Interviewer: The target is a DUF600 family protein from Kribbella: MLEQSSEQLTEIGAAMLRAAPPGWRLLRLSATGAAGMIGTDLEIDMGDGSTDVSNTIERAGRIACDLLRAEMYQPGKGTWYNASFIVDPDSRIEAEFDYDRRPFGEQATDDLLREDQEVYPRDNELLPDWHPTKALD

The starting nanobody, numbered sequentially along its chain: QVQLQESGGGLVQSGGSLRLSCAASRNDISFDAMGWYRQAPGNQRELVASITSDGSTDYVDSVKGRFTISRDIAENTVYLQMNSLNPEDTAVYYCKGERDLLRLSLFYWGKGTQVTVSS

The two are predicted to dock like this:
């Protein structure tokens, strides 16, 4: 579903750039989601070699993450739980998507994960072993 | 759990009007913003209109001057008045509610209501 340019990926990159302080060298956004809940964490490599973790992207960026989860949904296959976005000084964005790790730093509640399965269902064989809805053999 | 329910969709002739409503199942949840999105077959879901708790609105260019979003905060309900409809407005319209906490956002989606505009 992302074989063509995604408006949501472009908006995520734009939100990362808007959050970047002067002197940034590389932007790294971690996004995590289940159902309608989206969390983000922005890390910024600075030109002086330090890492800035005090900035966050604005709500528009989390809206784009939520829409991207919906856009990437495939019936029976669900959508991603976690994503990593990297923006370099040439404004190029690279994205990686994770379908297998429990979202929110492994803190997602069982109730949230059940809600996610209702909205973005995966076939049982594609559910991670830790998932509360995984049927036993 | 908060559920959003759309109503007011249907079939209408080109040039006609419809009013969409979306009510939250609970009045004790305060949304920072509510809005309407639409999706036609084969397209991405796109913003149509949004309204924040302070009354600020945003519209996609193709509906400006034709559509009006409003909300009743006390009833946790958002409305979309759709005038001068044309066939390009045909889509499933989704209601959205948003709660925002610093690094965390909660987005609530309705199940959608079909709007079909015939020529």
């Amino acid at each position: 579903m992302l074989e063509q340019s995604s408006e949501q990926l472009t908006e995520i990159g734009a939100a990362m750039l808007r959050a970047a302080p002067p002197g940034w060298r590389l932007l790294r956004l971690s996004a995590t989601g289940a159902a309608g809940m989206i969390g983000t964490d922005l890390e910024i490599d600075m030109g002086d070699g330090s890492t800035d973790v005090s900035n966050t992207i604005e709500r528009a960026g989390r809206i784009a993450c939520d829409l991207l989860r919906a856009e990437m949904y495939q019936p029976g296959k669900g959508t991603w739980y976690n994503a990593s976005f990297i923006v370099d000084p040439d404004s190029r964005i690279e994205a990686e998507f994770d379908y297998d790790r429990r979202p929110f730093g492994e803190q997602a509640t069982d109730d949230l994960l059940r809600e996610d399965q209702e909205v973005y269902p995966r076939d049982n064989e594609l559910l991670p072993d830790w998932h509360p809805t995984k049927a036993l053999d | 759990q908060v559920q959003l329910q759309e109503s007011g969709g249907g079939l209408v002739q080109s040039g006609g009007s419809l009013r969409l409503s979306c009510a939250a199942s609970r009045n004790d949840i305060s949304f920072d913003a509510m809005g309407w999105y639409r999706q036609a077959p084969g397209n991405q879901r796109e913003l149509v209109a949004s309204i924040t708790s302070d009354g600020s609105t945003d519209y996609v260019d193709s509906v400006k001057g034709r559509f009006t979003i409003s909300r009743d905060i006390a009833e946790n309900t958002v409305y979309l008045q759709m005038n001068s409809l044309n066939p390009e407005d045909t889509a499933v319209y989704y209601c959205k509610g948003e709660r925002d906490l610093l690094r965390l956002s909660l987005f609530y989606w309705g199940k959608g209501t079909q709007v079909t505009v015939s020529s």

Designer: All structures and binding effects here are computed, and none has been measured.

Interviewer: The first trial changes the nanobody's CDR3 with E98W. What happens?

Designer: Predicted affinity falls sharply. E98 forms a salt bridge with the target's helical R59, whereas tryptophan only packs against it. Binder K96 gains a salt bridge to target D66, apparently too little compensation. The starting design remains the template.

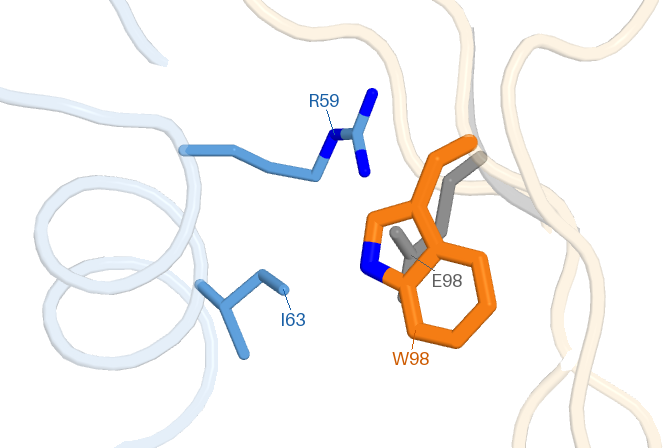
E98W beside target R59 and I63, with the old side chain gray, the new one orange and target residues blue. In every panel, a dashed line is a polar contact in that particular model; only those that persist from model to model count as bonds in the text.

Interviewer: What about S105F, also in CDR3?

Designer: The predicted effect is strongly negative, and no reliable pose emerges. S105 pairs its backbone with the target's strand residue I38, while packing against and hydrogen bonding to helical R62. A phenyl ring probably cannot fit there.

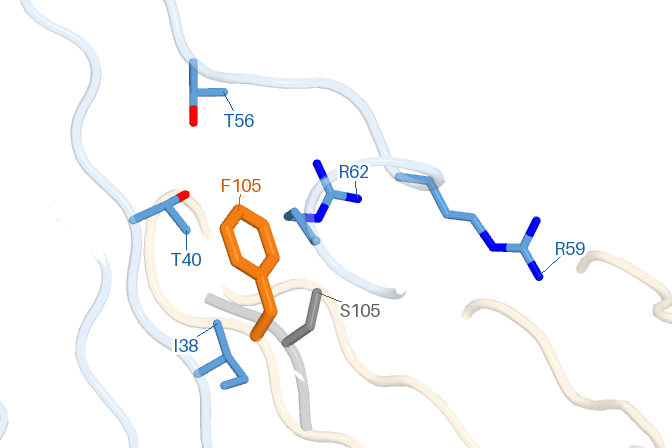
S105F with target I38, T40, T56, R59 and R62.

Interviewer: And T52E, in CDR2?

Designer: Predicted affinity rises. Threonine only grazes target R59, but the longer, negatively charged glutamate reaches it and forms a salt bridge. E52 joins the template.

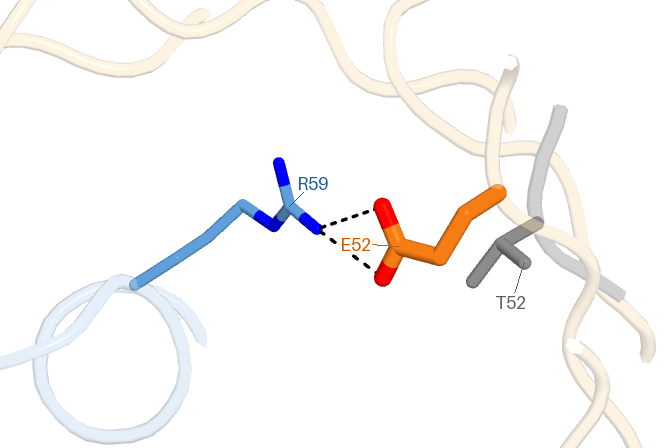
T52E beside target R59.

Interviewer: How does D32V in CDR1 fare?

Designer: Its predicted effect is positive. Aspartate hardly meets target R59, while valine packs against it, plausibly using arginine's nonpolar stem. Binder Y37 also settles against target L67, though binder Q44 loses its hydrogen bond to target E71 and binder D100 its salt bridge to R59. V32 is carried forward.

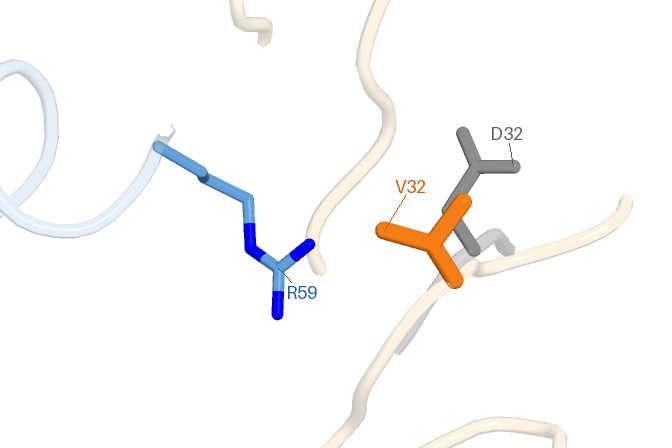
D32V beside target R59.

Interviewer: What does S105R do?

Designer: It brings a steep fall in predicted affinity, with no dependable placement of the nanobody. Like phenylalanine, arginine is probably too large for serine's spot by target I38, and it would put positive charge beside target R62. S105 stays.

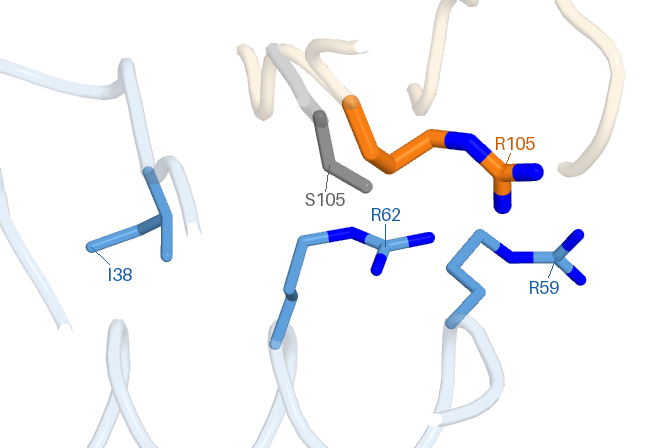
S105R, laid onto the earlier design's pose, with target I38, R59 and R62.

Interviewer: And E98M?

Designer: The predicted effect is negative. Methionine preserves the packing that E98 makes on target I63 in this template, but gives up the salt bridge to R59. Binder K96 gains a bridge to target D66, and binder D100 switches its bridge from R62 to R59. Both neutral replacements suggest that E98's charge matters, so it stays.

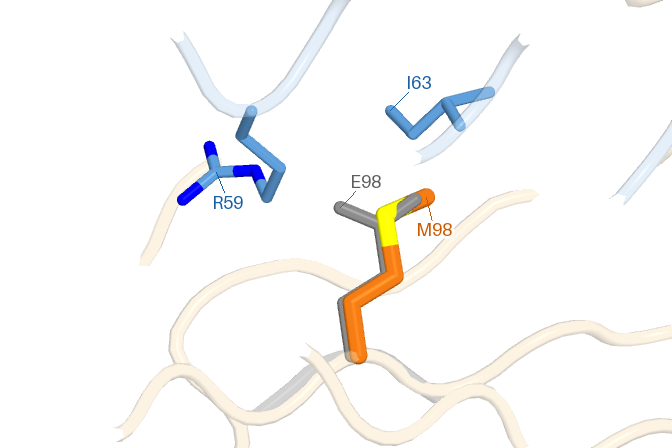
E98M with target R59 and I63.

Interviewer: The next trial combines S30K in CDR1 with L101F, L102G and L106F in CDR3. What is the result?

Designer: Together they raise predicted affinity. L102 only brushes target T56 and R62 in the template, whereas G102 makes a backbone hydrogen bond to R62, perhaps helped by glycine's flexibility. F106 packs on target M37 as leucine did. Position 30 has no steady contact before or after, and position 101 loses its faint touch on R62. No single change can take the credit, and all four enter the template.

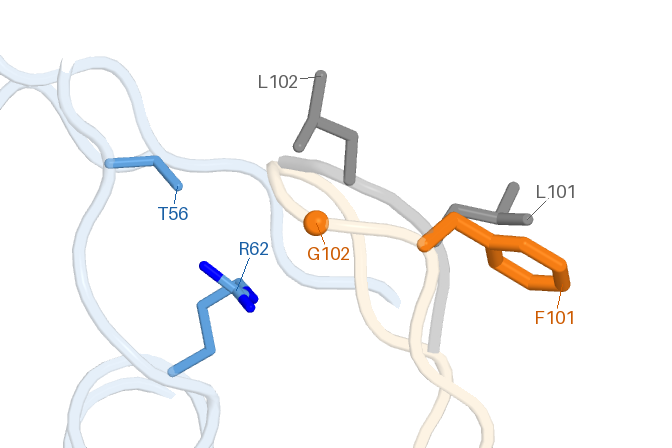
L102G and L101F with target T56 and R62.

Interviewer: What about D100E, G102F, L104I and F106L together?

Designer: Predicted affinity is essentially unchanged. E100 forms salt bridges with target R59 and R62, where aspartate bridged only R62. F102 retains the backbone hydrogen bond to R62, so that bond does not require glycine. Binder I104 and L106 pack on target M37 like their predecessors. The chemistry is largely conserved, and the template stands.

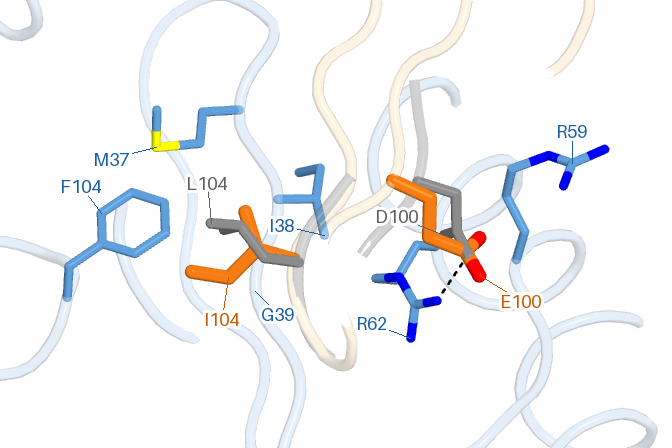
L104I and D100E with target M37, I38, G39, R59, R62 and F104.

Interviewer: And D100G, R103E, L104I and F107P?

Designer: The predicted effect is severely negative, leaving no trustworthy pose. In the template, binder R103 forms a salt bridge with target D41, pairs backbones with T40 and hydrogen bonds to V53's backbone. Glutamate there would likely repel D41. Proline lacks the amide hydrogen for backbone pairing, which F107 makes with target G36, and glycine cannot supply D100's bridge to R62. Any of these could contribute, and the set is dropped.

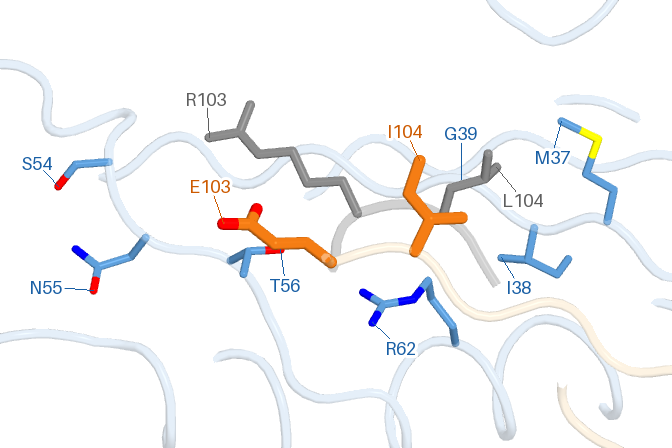
R103E and L104I, laid onto the earlier design's pose, with target M37, I38, G39, S54, N55, T56 and R62.

Interviewer: What happens with D100S alone?

Designer: Predicted affinity falls. Aspartate packs on target R59 and forms a salt bridge with R62, while the short, neutral serine scarcely reaches either. An acid seems to suit this positive patch, so D100 remains.

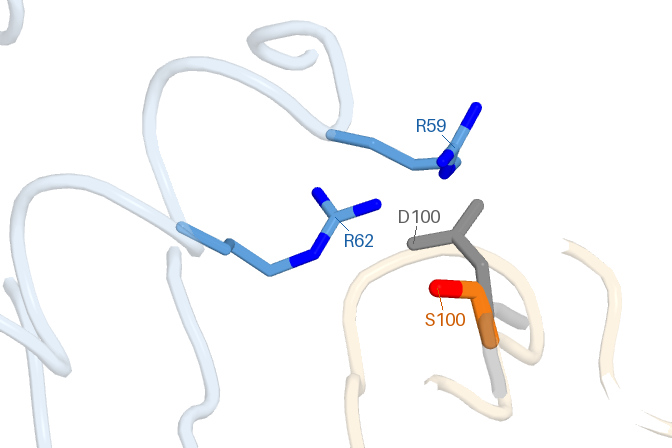
D100S with target R59 and R62.

Interviewer: How about D100E, L104I, F106L and F107I?

Designer: This set has a large negative predicted effect. E100 bridges both target arginines, and I104 and L106 still pack on target M37. I107 keeps the backbone bond to target G36 and the packing on I63 and D66, but loses phenylalanine's contact with I38 and R62. The other three changes appeared in the earlier neutral combination, which points to the missing ring, although F107I is not isolated. The template is unchanged.

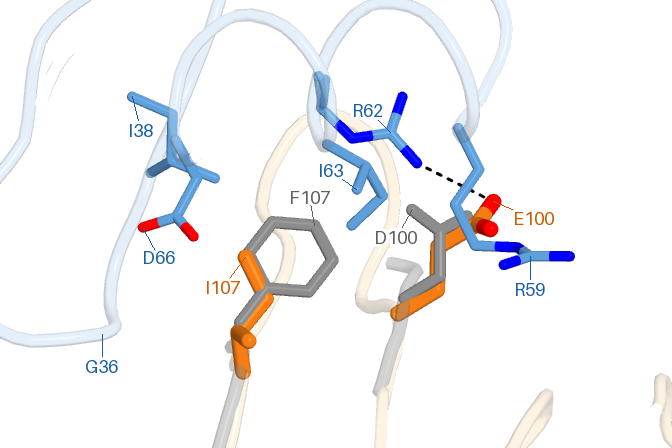
F107I and D100E with target G36, I38, R59, R62, I63 and D66.

Interviewer: And G102M by itself?

Designer: Predicted affinity drops steeply. The backbone hydrogen bond to target R62 disappears and methionine only skims that residue, although binder D100 gains a bridge to R59. Bulk alone is a poor explanation, since leucine and phenylalanine were accommodated here in other designs. The contacts do not account for so large a loss. G102 stays.

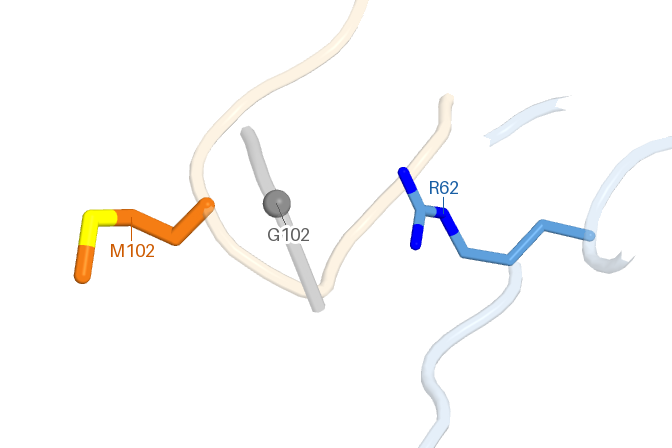
G102M beside target R62.

Interviewer: What comes of A33R in CDR1, with D100E, G102D and F107Q?

Designer: A large fall in predicted affinity, and the pose becomes uncertain. Binder A33 lies just within reach of target R59, so arginine could bring like charges together. Glutamine removes F107's broad aromatic surface, and D102 might disturb the backbone bond to R62. The causes cannot be separated, and none of the changes is kept.

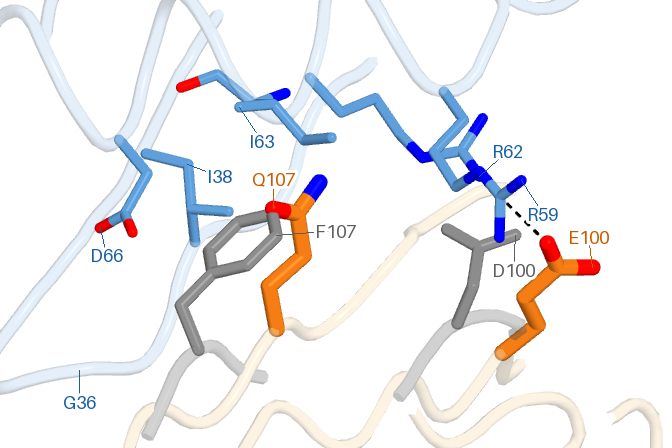
F107Q and D100E with target G36, I38, R59, R62, I63 and D66.

Interviewer: What does F106Y do?

Designer: The predicted effect is about neutral. Tyrosine keeps the packing on target M37, adds packing on G36 and hydrogen bonds to E115, while binder F107 gains contact with R59. The new bond may merely replace bonds to water. The template keeps F106.

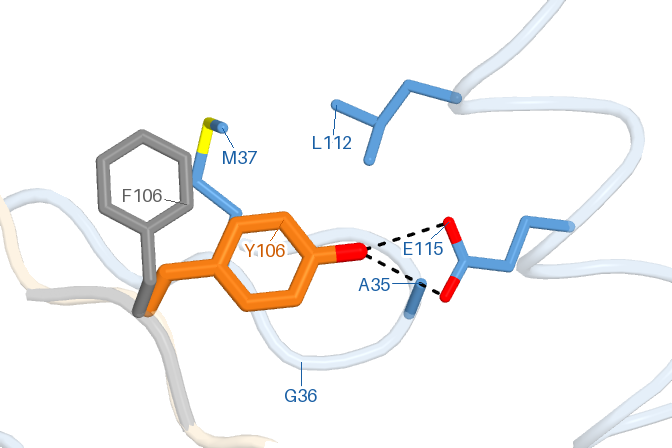
F106Y with target A35, G36, M37, L112 and E115.

Interviewer: And A33L, G102E, L104I and S105Q together?

Designer: Predicted affinity falls a long way, with no convincing pose. S105Q is a natural suspect, since it enlarges the serine lying against target I38 and R62, as the earlier changes there did. Still, L33 near target R59 or E102 near R62 could contribute, while I104 has been tolerated against M37. The template stands.

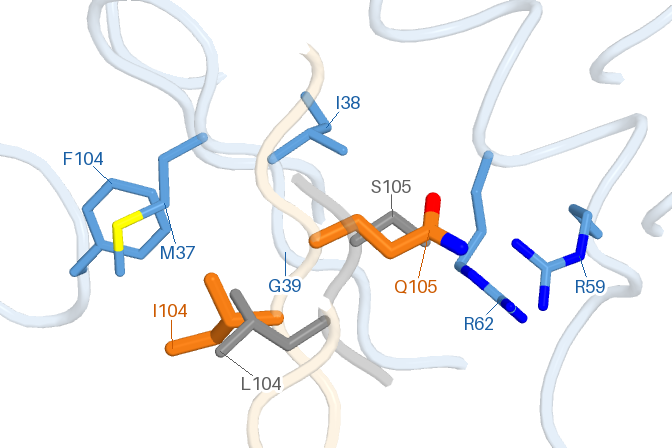
S105Q and L104I with target M37, I38, G39, R59, R62 and F104.

Interviewer: What about F107W?

Designer: The predicted effect is strongly negative, and the complex cannot be modelled with confidence. Phenylalanine nestles against target I38, R62, I63 and D66 while its backbone bonds to G36. Tryptophan is also aromatic, but its larger ring system probably overfills that space. F107 stays.

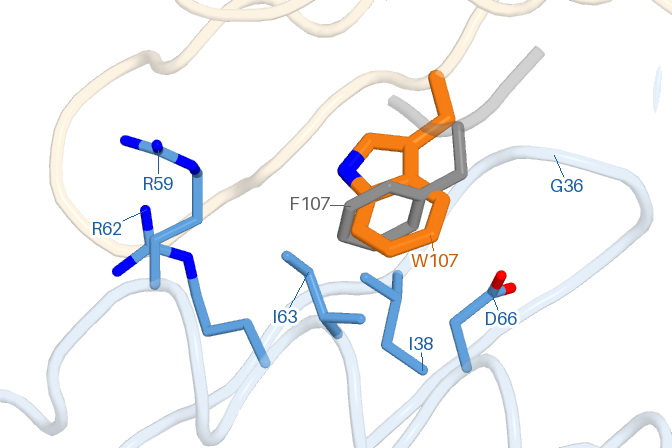
F107W with target G36, I38, R59, R62, I63 and D66.

Interviewer: Which design is best overall?

Designer: The one carrying S30K, D32V, T52E, L101F, L102G and L106F. Its predicted affinity is far above the starting design's, and its interface is modelled with confidence.

Its sequence is: QVQLQESGGGLVQSGGSLRLSCAASRNDIKFVAMGWYRQAPGNQRELVASIESDGSTDYVDSVKGRFTISRDIAENTVYLQMNSLNPEDTAVYYCKGERDFGRLSFFYWGKGTQVTVSS

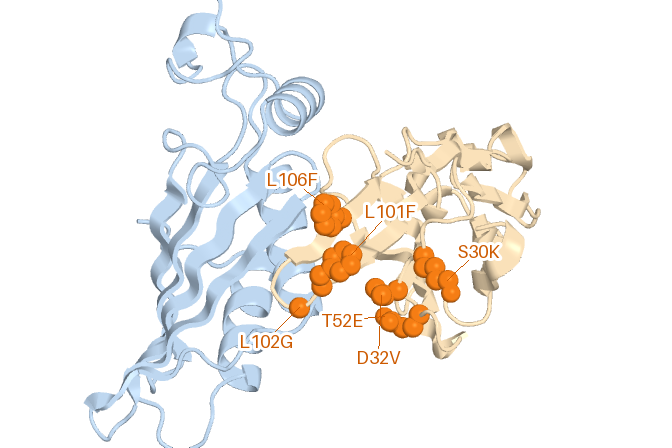
The final complex, with the target pale blue, the binder pale orange and side chains that differ from the start as orange spheres.

Interviewer: What does this target want from a binder?

Designer: The predictions favor a CDR3 whose backbone pairs with target G36, I38 and T40 through binder F107, S105 and R103. Position 105 appears to need a small side chain like serine, and position 107 a phenylalanine fitted between the target's strand and helix. R103 supplies positive charge opposite target D41. Binder positions 104 and 106 offer nonpolar packing on target M37, with some latitude in shape.

Around target R59 and R62, the predictions favor acids at binder positions 52, 98 and 100, valine packing at 32, and a backbone hydrogen bond from 102, glycine in the best design. The framework completes the interface, with Y37 and W109 on target L67, W109 hydrogen bonding to D66, and Q44 against E71.

They disfavor removing the charge at 98 or 100, enlarging 105, placing methionine at 102 and replacing F107. Extra contacts alone, as F106Y shows, need not raise predicted affinity.